# Minibinder mutations against a DUF4332 domain-containing protein

The target was a DUF4332 domain-containing protein from Cyanobacteriota, or possibly one domain of it.

Target sequence: MQGKSWPINKLPRLDETTRSRLESLGIQTTEDLLKKGQTAAGKSAIAHHLQQKPQQINKWLIMADLARVESVGCDYCGLLLHGGIASIEQLSQMHPQKLHRQILKLQVSLFKRKDYCPPVETVQKWIQEAKQLIINN

Starting binder sequence: MSDAELLLESGYSRAEARRIFKKLKKEKLKDLEESKNINYTPEQIETIIDDFDDRAEDLLSYL

The predicted pose of the binder on its target:
Amino acid sequence: MQGKSWPINKLPRLDETTRSRLESLGIQTTEDLLKKGQTAAGKSAIAHHLQQKPQQINKWLIMADLARVESVGCDYCGLLLHGGIASIEQLSQMHPQKLHRQILKLQVSLFKRKDYCPPVETVQKWIQEAKQLIINN
Amino acid sequence: MSDAELLLESGYSRAEARRIFKKLKKEKLKDLEESKNINYTPEQIETIIDDFDDRAEDLLSYL
């Protein structure tokens, strides 16, 4: 599997109890999670073991996939999901200025702050690196 | 600075923040319906909406 892999506890909203339960399934990294969650049966087994709803497993899988893009990582995978991006394929198809505007609107509406929005150059890098991951597959 | 800290610094009351989240959710649903060039699966749409609702409830709990 191409792209970056991270310790599983770097994913947003993944607490120590969840990390420990994932470790007992042999899941220690975002790559491990993606491999074991590739199938509907794998997703169901993880959700059952964690005693969490399927949507929560799906969120972590989406964020783990987005975090394969190095400049996104675990720092921005949550923001992209909040912005409605659910895969590196979808990220790779976005226009940088449009995605930047969507993120800016969200941050200004919610926090009254522009300075917590990544600059357009960062968004351009996300999209370009996502395209490279798809090409190299 | 965390999203919770940013929200607290914004000075919104809980009622104001709830209205903002309602408006943002309505806009997100419209954007998802109009995104013809992005292939969302039904599962992805459900996940995006659940993410919005969970995040909103979590952030409101600090107010």

All structures and outcomes here were predicted by a model rather than measured, and real binding may differ.

## 1. Glutamate 27 to alanine

Mutating binder glutamate 27 to alanine left predicted affinity about level with the reference, the best design so far and initially the starting sequence. In helix 2, Glu27 had formed a salt bridge with target Lys105, whereas alanine made no lasting contact. The bridge appeared dispensable, and the mutation was not kept.

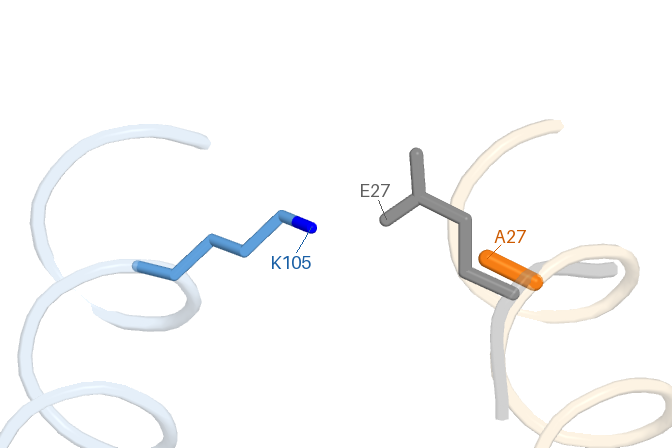
Glutamate 27 to alanine beside target Lys105, with the old side chain in gray, the new one in orange and the target in blue. These views use one predicted model apiece and draw its polar contacts as dashes; the text counts only contacts that most of the models share.

## 2. Isoleucine 48 to serine

With isoleucine 48 changed to serine, predicted affinity decreased sharply. Ile48, in binder helix 3, had rested against target Gly84, while serine only grazed that residue and Leu81. Glycine leaves its backbone exposed to a neighbor's side chain, and serine was probably too small and polar to cover it.

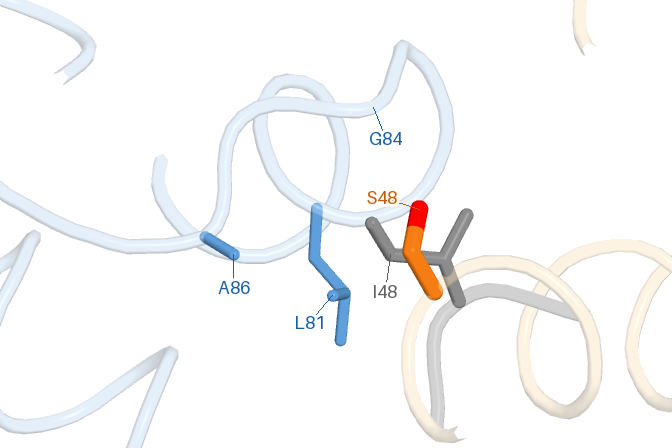
Isoleucine 48 to serine, with target Leu81, Gly84 and Ala86.

## 3. Aspartate 3 to valine

The aspartate 3 to valine mutant underperformed the reference in silico. Both side chains lay against target Phe111, but binder Ser10 lost its backbone hydrogen bond to target Lys112. Aspartate suits the start of a helix better than branched valine does, so the mutation may have unsettled helix 1.

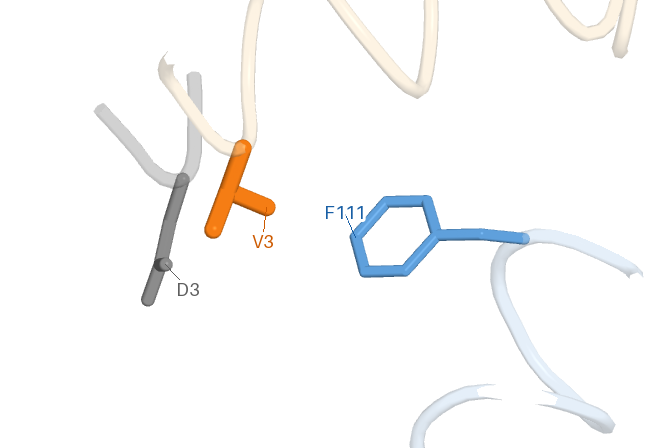
Aspartate 3 to valine, with target Phe111.

## 4. Aspartate 54 to leucine

Changing aspartate 54 to leucine decreased predicted affinity. From helix 3, Asp54 had formed salt bridges with target Lys53 and Lys59. Leucine scarcely reached Lys59, and binder Asp50 also lost its bridge to Lys53. A hydrophobic side chain seemed a poor match for this positively charged patch.

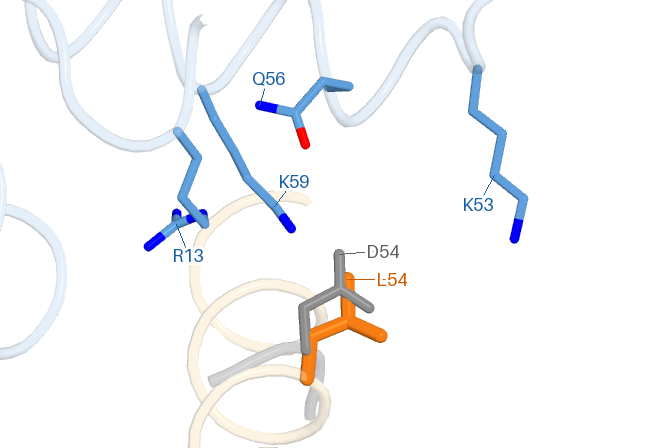
Aspartate 54 to leucine, with target Arg13, Lys53, Gln56 and Lys59.

## 5. Phenylalanine 21 to serine

The phenylalanine 21 to serine mutant underperformed by a wide margin in silico. The ring had extended from helix 2 onto target Leu110, and serine held no contact in its place. Binder Ile38 also left target Gln90, and binder Arg55 lost its hydrogen bond to target His82. The ring may therefore have supported the wider interface as well as its own hydrophobic contact.

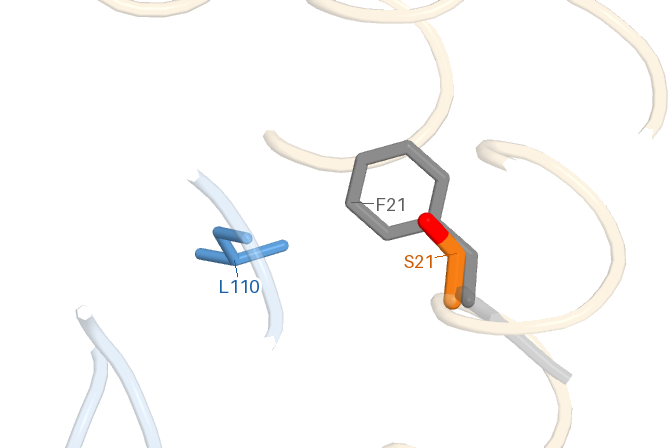
Phenylalanine 21 to serine, with target Leu110.

## 6. Aspartate 54 to proline

Mutating aspartate 54 to proline caused a large decrease in predicted affinity. Its bridges to target Lys53 and Lys59 disappeared. Although binder Leu24 gained target Leu106, binder Met1, Asp3 and Glu9 lost their respective contacts with target Tyr116, Phe111 and Arg113. Proline cannot donate a backbone hydrogen bond, so it probably added a distortion of helix 3 to the charge loss already seen with leucine.

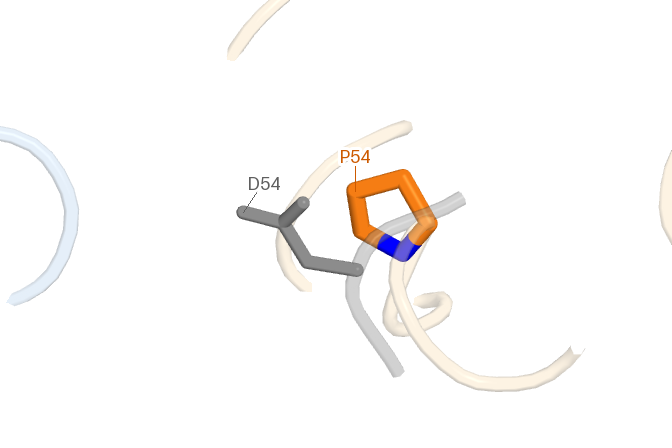
Aspartate 54 to proline, with the old binder overlaid on the new pose and no target residue near enough to draw.

## 7. Asparagine 37 to glutamate

Changing asparagine 37 to glutamate made little difference in silico. In helix 2, Asn37 had only brushed target Gln93, while glutamate formed a salt bridge with target Lys98, and binder Phe52 met target His82. Losses may have offset these gains: binder Leu7 and Tyr40 parted from target Phe111 and Gln90, and binder Tyr12 lost its hydrogen bond to the target Ser109 backbone.

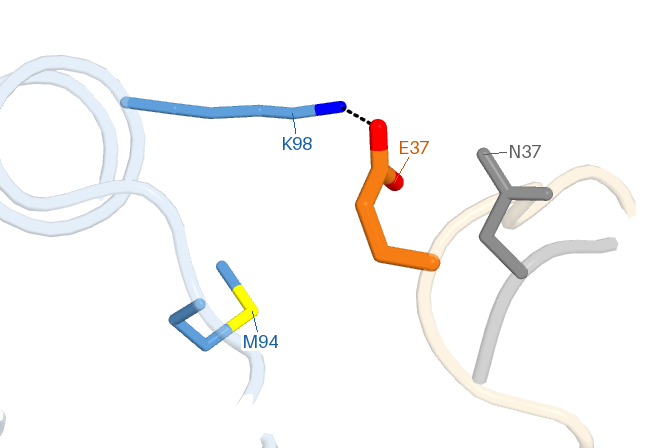
Asparagine 37 to glutamate, with target Met94 and Lys98.

## 8. Glutamate 9 to arginine

The glutamate 9 to arginine mutant roughly matched the reference in predicted affinity. A salt bridge from helix 1 to target Arg113 gave way to a close pairing of positive charges. The contacts did not explain this tolerance, though water may have screened both interactions.

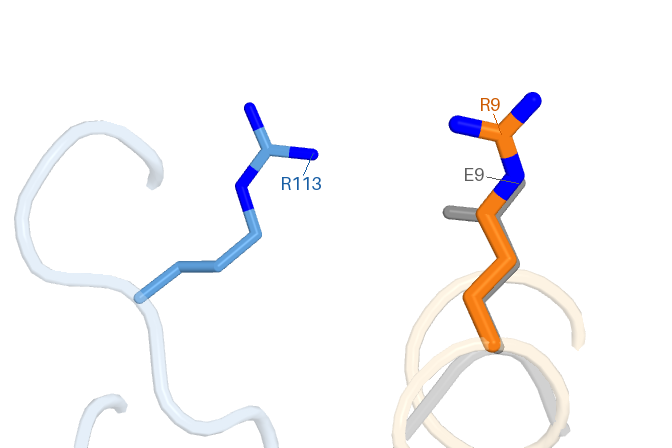
Glutamate 9 to arginine, with target Arg113.

## 9. Aspartate 51 to glutamine

After aspartate 51 was changed to glutamine, predicted affinity decreased. This helix 3 position still lay against target Lys59 and Leu81, but now touched His82 without a hydrogen bond. Binder Lys28 shifted its hydrogen bond from the backbone of target His82 to that of Gly83, and binder Arg55 and Thr47 lost theirs to target His82 and Asn58. New packing by binder Leu24 and Phe52 apparently could not make up for the disturbed polar network.

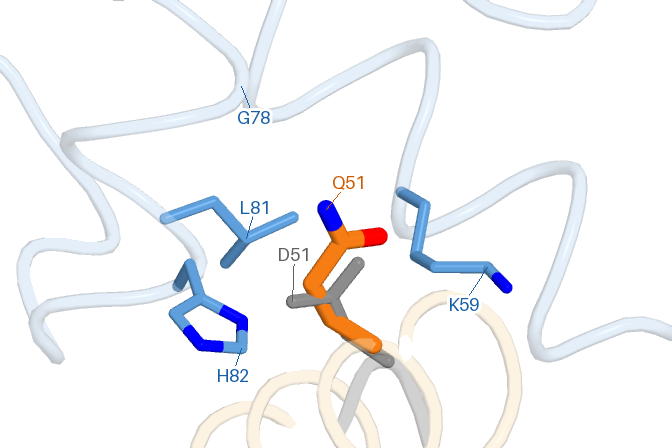
Aspartate 51 to glutamine, with target Lys59, Gly78, Leu81 and His82.

## 10. Leucine 6 to tyrosine

Mutating leucine 6 to tyrosine left predicted affinity essentially unchanged. From helix 1, tyrosine retained leucine's contacts with target Phe111 and Tyr116 and also reached Arg113. Binder Asp3 replaced Met1 against target Tyr116 and hydrogen-bonded to it. The site seemed to have room for a ring without rewarding one.

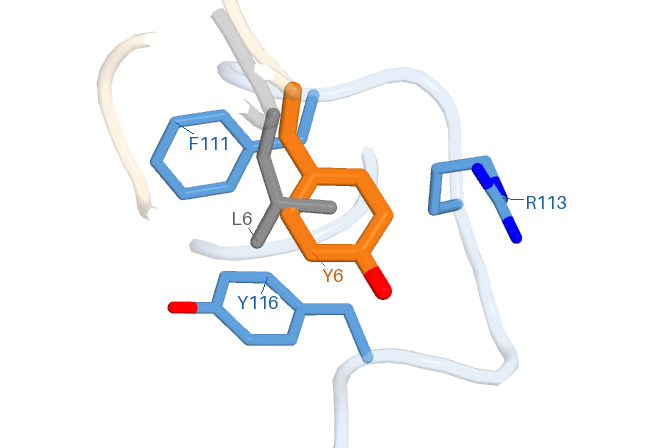
Leucine 6 to tyrosine, with target Phe111, Arg113 and Tyr116.

## 11. Glutamate 27 to tyrosine

The glutamate 27 to tyrosine mutant performed much like the reference in silico. The salt bridge to target Lys105 dwindled to a glancing contact. Together with the alanine mutant, this suggested that neither charge nor size mattered much here.

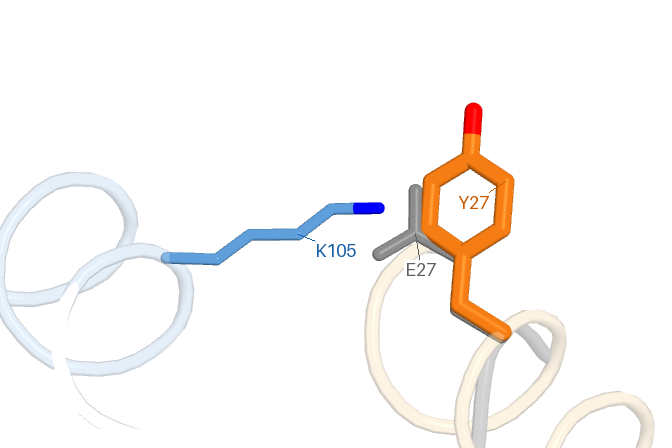
Glutamate 27 to tyrosine, with target Lys105.

## 12. Tyrosine 40 to valine

With tyrosine 40 changed to valine, predicted affinity held steady. This loop position stayed against target Gln90 but lost its hydrogen bond to the target Gly84 backbone. Binder Gln44 also lost its bond to Gln90, and binder Glu43 its packing against target Asn58. New contacts from binder Ile38 and Ile48 to target Gln93 and Ala86 may have compensated.

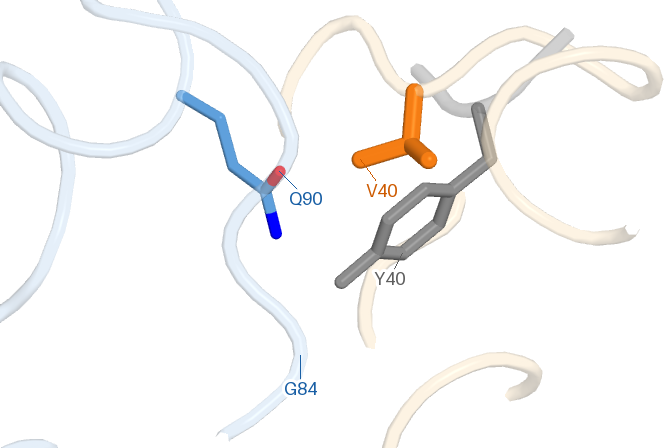
Tyrosine 40 to valine, with target Gly84 and Gln90.

## 13. Isoleucine 38 to lysine

Changing isoleucine 38 to lysine was about neutral in silico. Ile38, late in helix 2, had leaned on target Gln90, whereas lysine found no stable partner. Meanwhile, binder Leu6 reached target Arg113 and binder Glu46 hydrogen-bonded to target Gln55. Either these gains balanced the loss or the original contact contributed little.

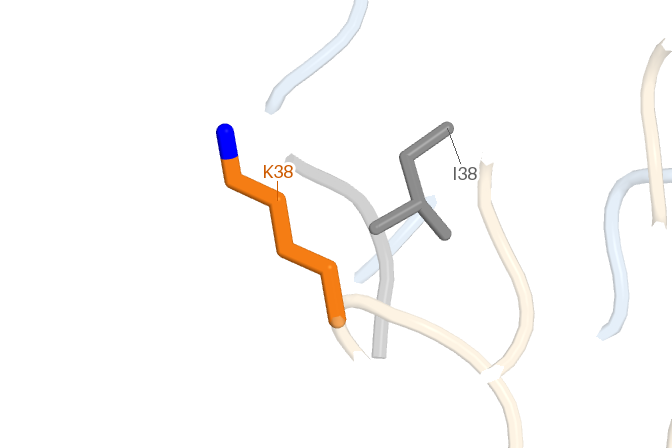
Isoleucine 38 to lysine, with the old binder superimposed on the new pose and no target residue within drawing range.

## 14. Glutamine 44 to tyrosine

The glutamine 44 to tyrosine mutant greatly underperformed in silico. In helix 3, Gln44 had sat against target Ala86 and hydrogen-bonded to Gln90. Tyrosine kept the Ala86 contact but bonded to the target Gly84 backbone instead. Binder Ile38 and Thr47 came away from target Gln90 and Ile62, suggesting that the ring was too bulky for the surfaces to fit closely.

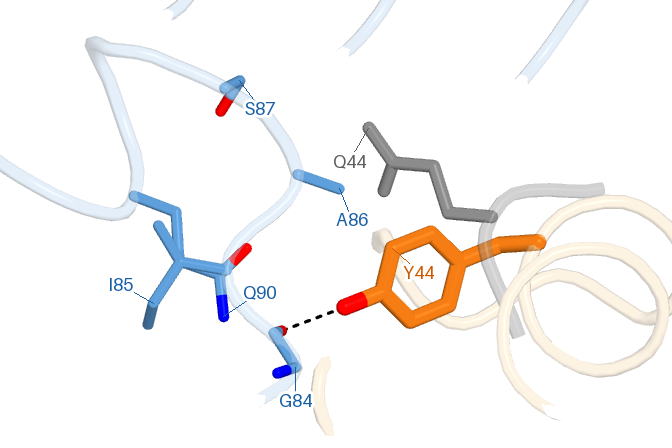
Glutamine 44 to tyrosine, with target Gly84, Ile85, Ala86, Ser87 and Gln90.

## 15. Aspartate 51 to glutamate

Lengthening aspartate 51 to glutamate decreased predicted affinity. Glutamate stayed against target Lys59 and Leu81 and even gained salt bridges to Arg13 and Lys59, but lost the hydrogen bond to target His82. Elsewhere, binder Phe52 met His82 and binder Met1 left target Tyr116. Glutamine had forfeited the same hydrogen bond, so aspartate's short reach probably mattered more than extra charge pairing.

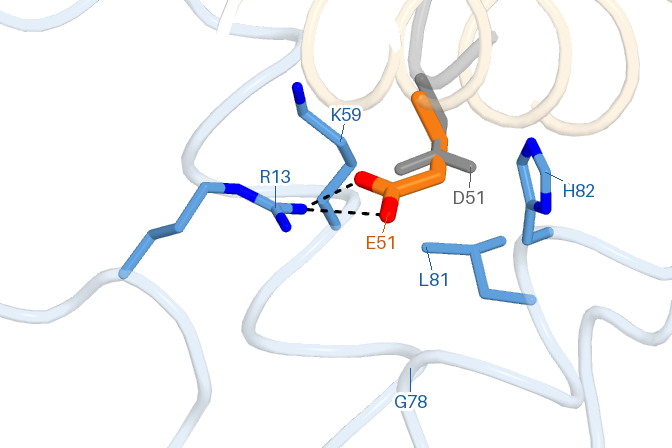
Aspartate 51 to glutamate, with target Arg13, Lys59, Gly78, Leu81 and His82.

## 16. Leucine 24 to lysine

Mutating leucine 24 to lysine had no clear effect on predicted affinity. From helix 2, Leu24 had covered target Ser109 and Leu110, while lysine merely skimmed Ser109. Binder Glu27 and Tyr40 also lost contacts with target Lys105 and Gln90. The contacts did not reveal why these losses were tolerated, and the starting design remained the reference.

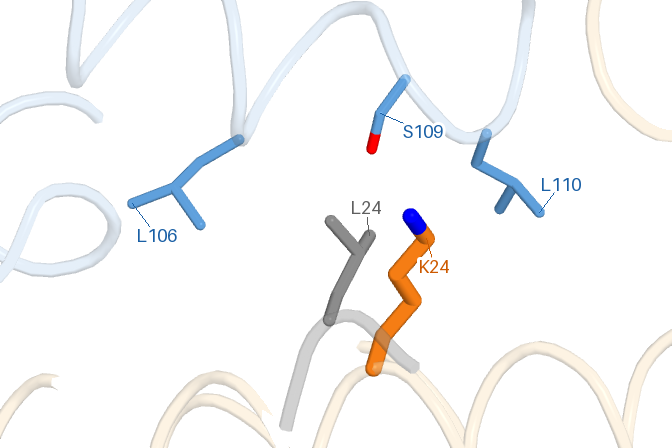
Leucine 24 to lysine, with target Leu106, Ser109 and Leu110.

## 17. Isoleucine 38 to leucine

The isoleucine 38 to leucine mutant outperformed the reference in silico and replaced it. The side chain moved from target Gln90 to Gln93, and binder Leu24 gained a contact with target Leu106. Leucine branches farther from the backbone and favors helices more than isoleucine does. It may have seated helix 2 better while providing packing that lysine had not.

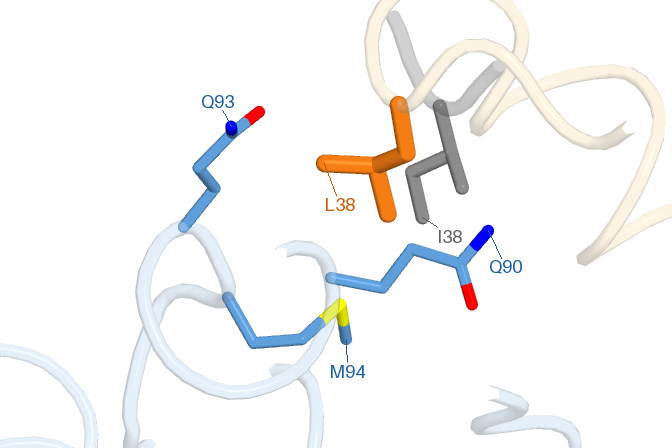
Isoleucine 38 to leucine, with target Gln90, Gln93 and Met94.

## 18. Leucine 7 to phenylalanine

Changing leucine 7 to phenylalanine in the Leu38 reference increased predicted affinity, and this double mutant became the reference. Leu7, in helix 1, had touched target Leu110 and Phe111. Phenylalanine touched only Phe111, and binder Leu24 lost target Leu106. No added contact explained the gain, though the aromatic rings may have fitted together more snugly.

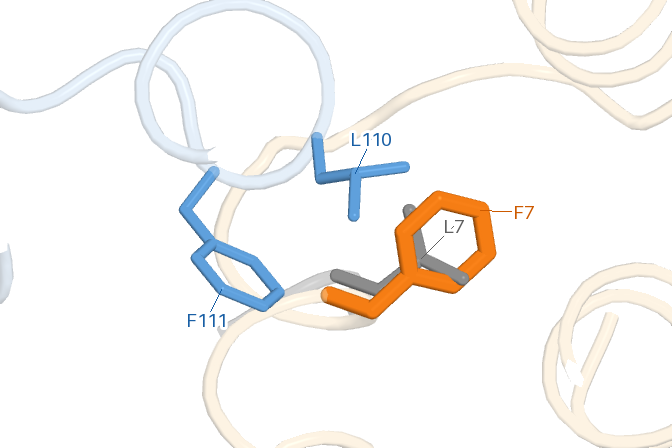
Leucine 7 to phenylalanine, with target Leu110 and Phe111.

## 19. Serine 10 to threonine

The serine 10 to threonine mutant was on a par with the new reference in silico and was not kept. Threonine lost serine's hydrogen bonds from helix 1 to the backbone of target Leu110 and Phe111. It retained the packing against Phe111 and Lys112 and its own backbone bond to Lys112, while binder Leu6 gained target Arg113. The side-chain hydrogen bonds thus seemed nonessential.

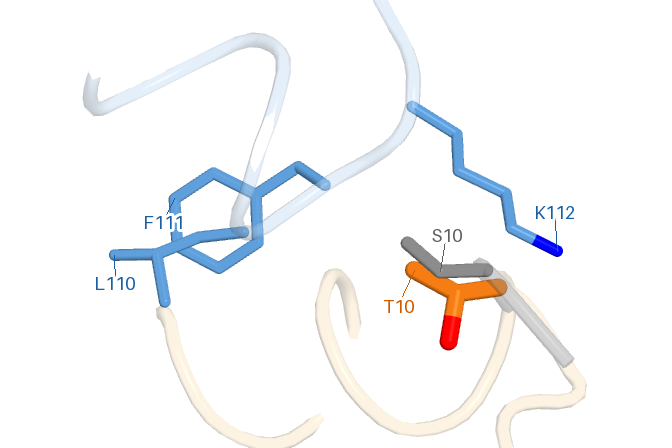
Serine 10 to threonine, with target Leu110, Phe111 and Lys112.

## Final design

The best design combined isoleucine 38 to leucine with leucine 7 to phenylalanine. It far outperformed the starting binder in silico, and its interface was predicted with confidence.

Final binder sequence: MSDAELFLESGYSRAEARRIFKKLKKEKLKDLEESKNLNYTPEQIETIIDDFDDRAEDLLSYL

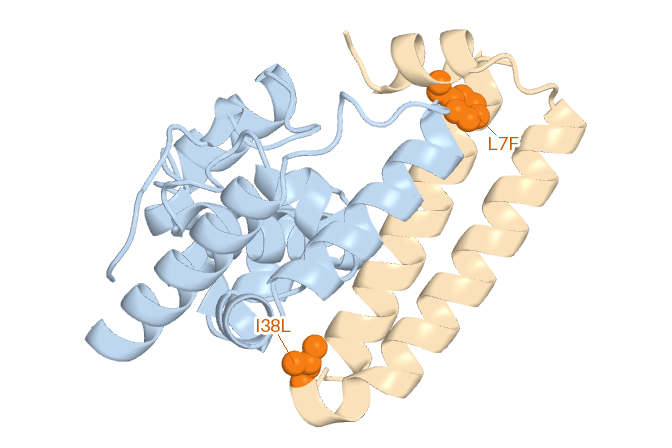
The final complex, with the target in pale blue, the binder in pale orange and the mutated side chains Phe7 and Leu38 as orange spheres.

## What the target wanted from a binder

The predictions favored aromatic side chains on the hydrophobic patch at target Leu110 and Phe111, supplied by binder Phe21 and Phe7. Nearby, they preferred aspartate to valine at binder position 3. At position 38, leucine facing target Gln93 did better than isoleucine or lysine.

Along binder helix 3, they favored closely matched size and charge: hydrophobic Ile48 over target Gly84, slender and polar Gln44 beside target Ala86 and Gln90, and short, acidic Asp51 bonded to target His82. An acid was also preferred at position 54, which still paired with target Lys59 in the final design.

Binder positions 6, 9, 10, 24, 27, 37 and 40 tolerated the mutations tried, and added salt bridges did not by themselves raise predicted affinity. The predictions argued against small polar residues at 21 or 48, a bulky ring at 44, longer side chains at 51, and leucine or especially proline at 54.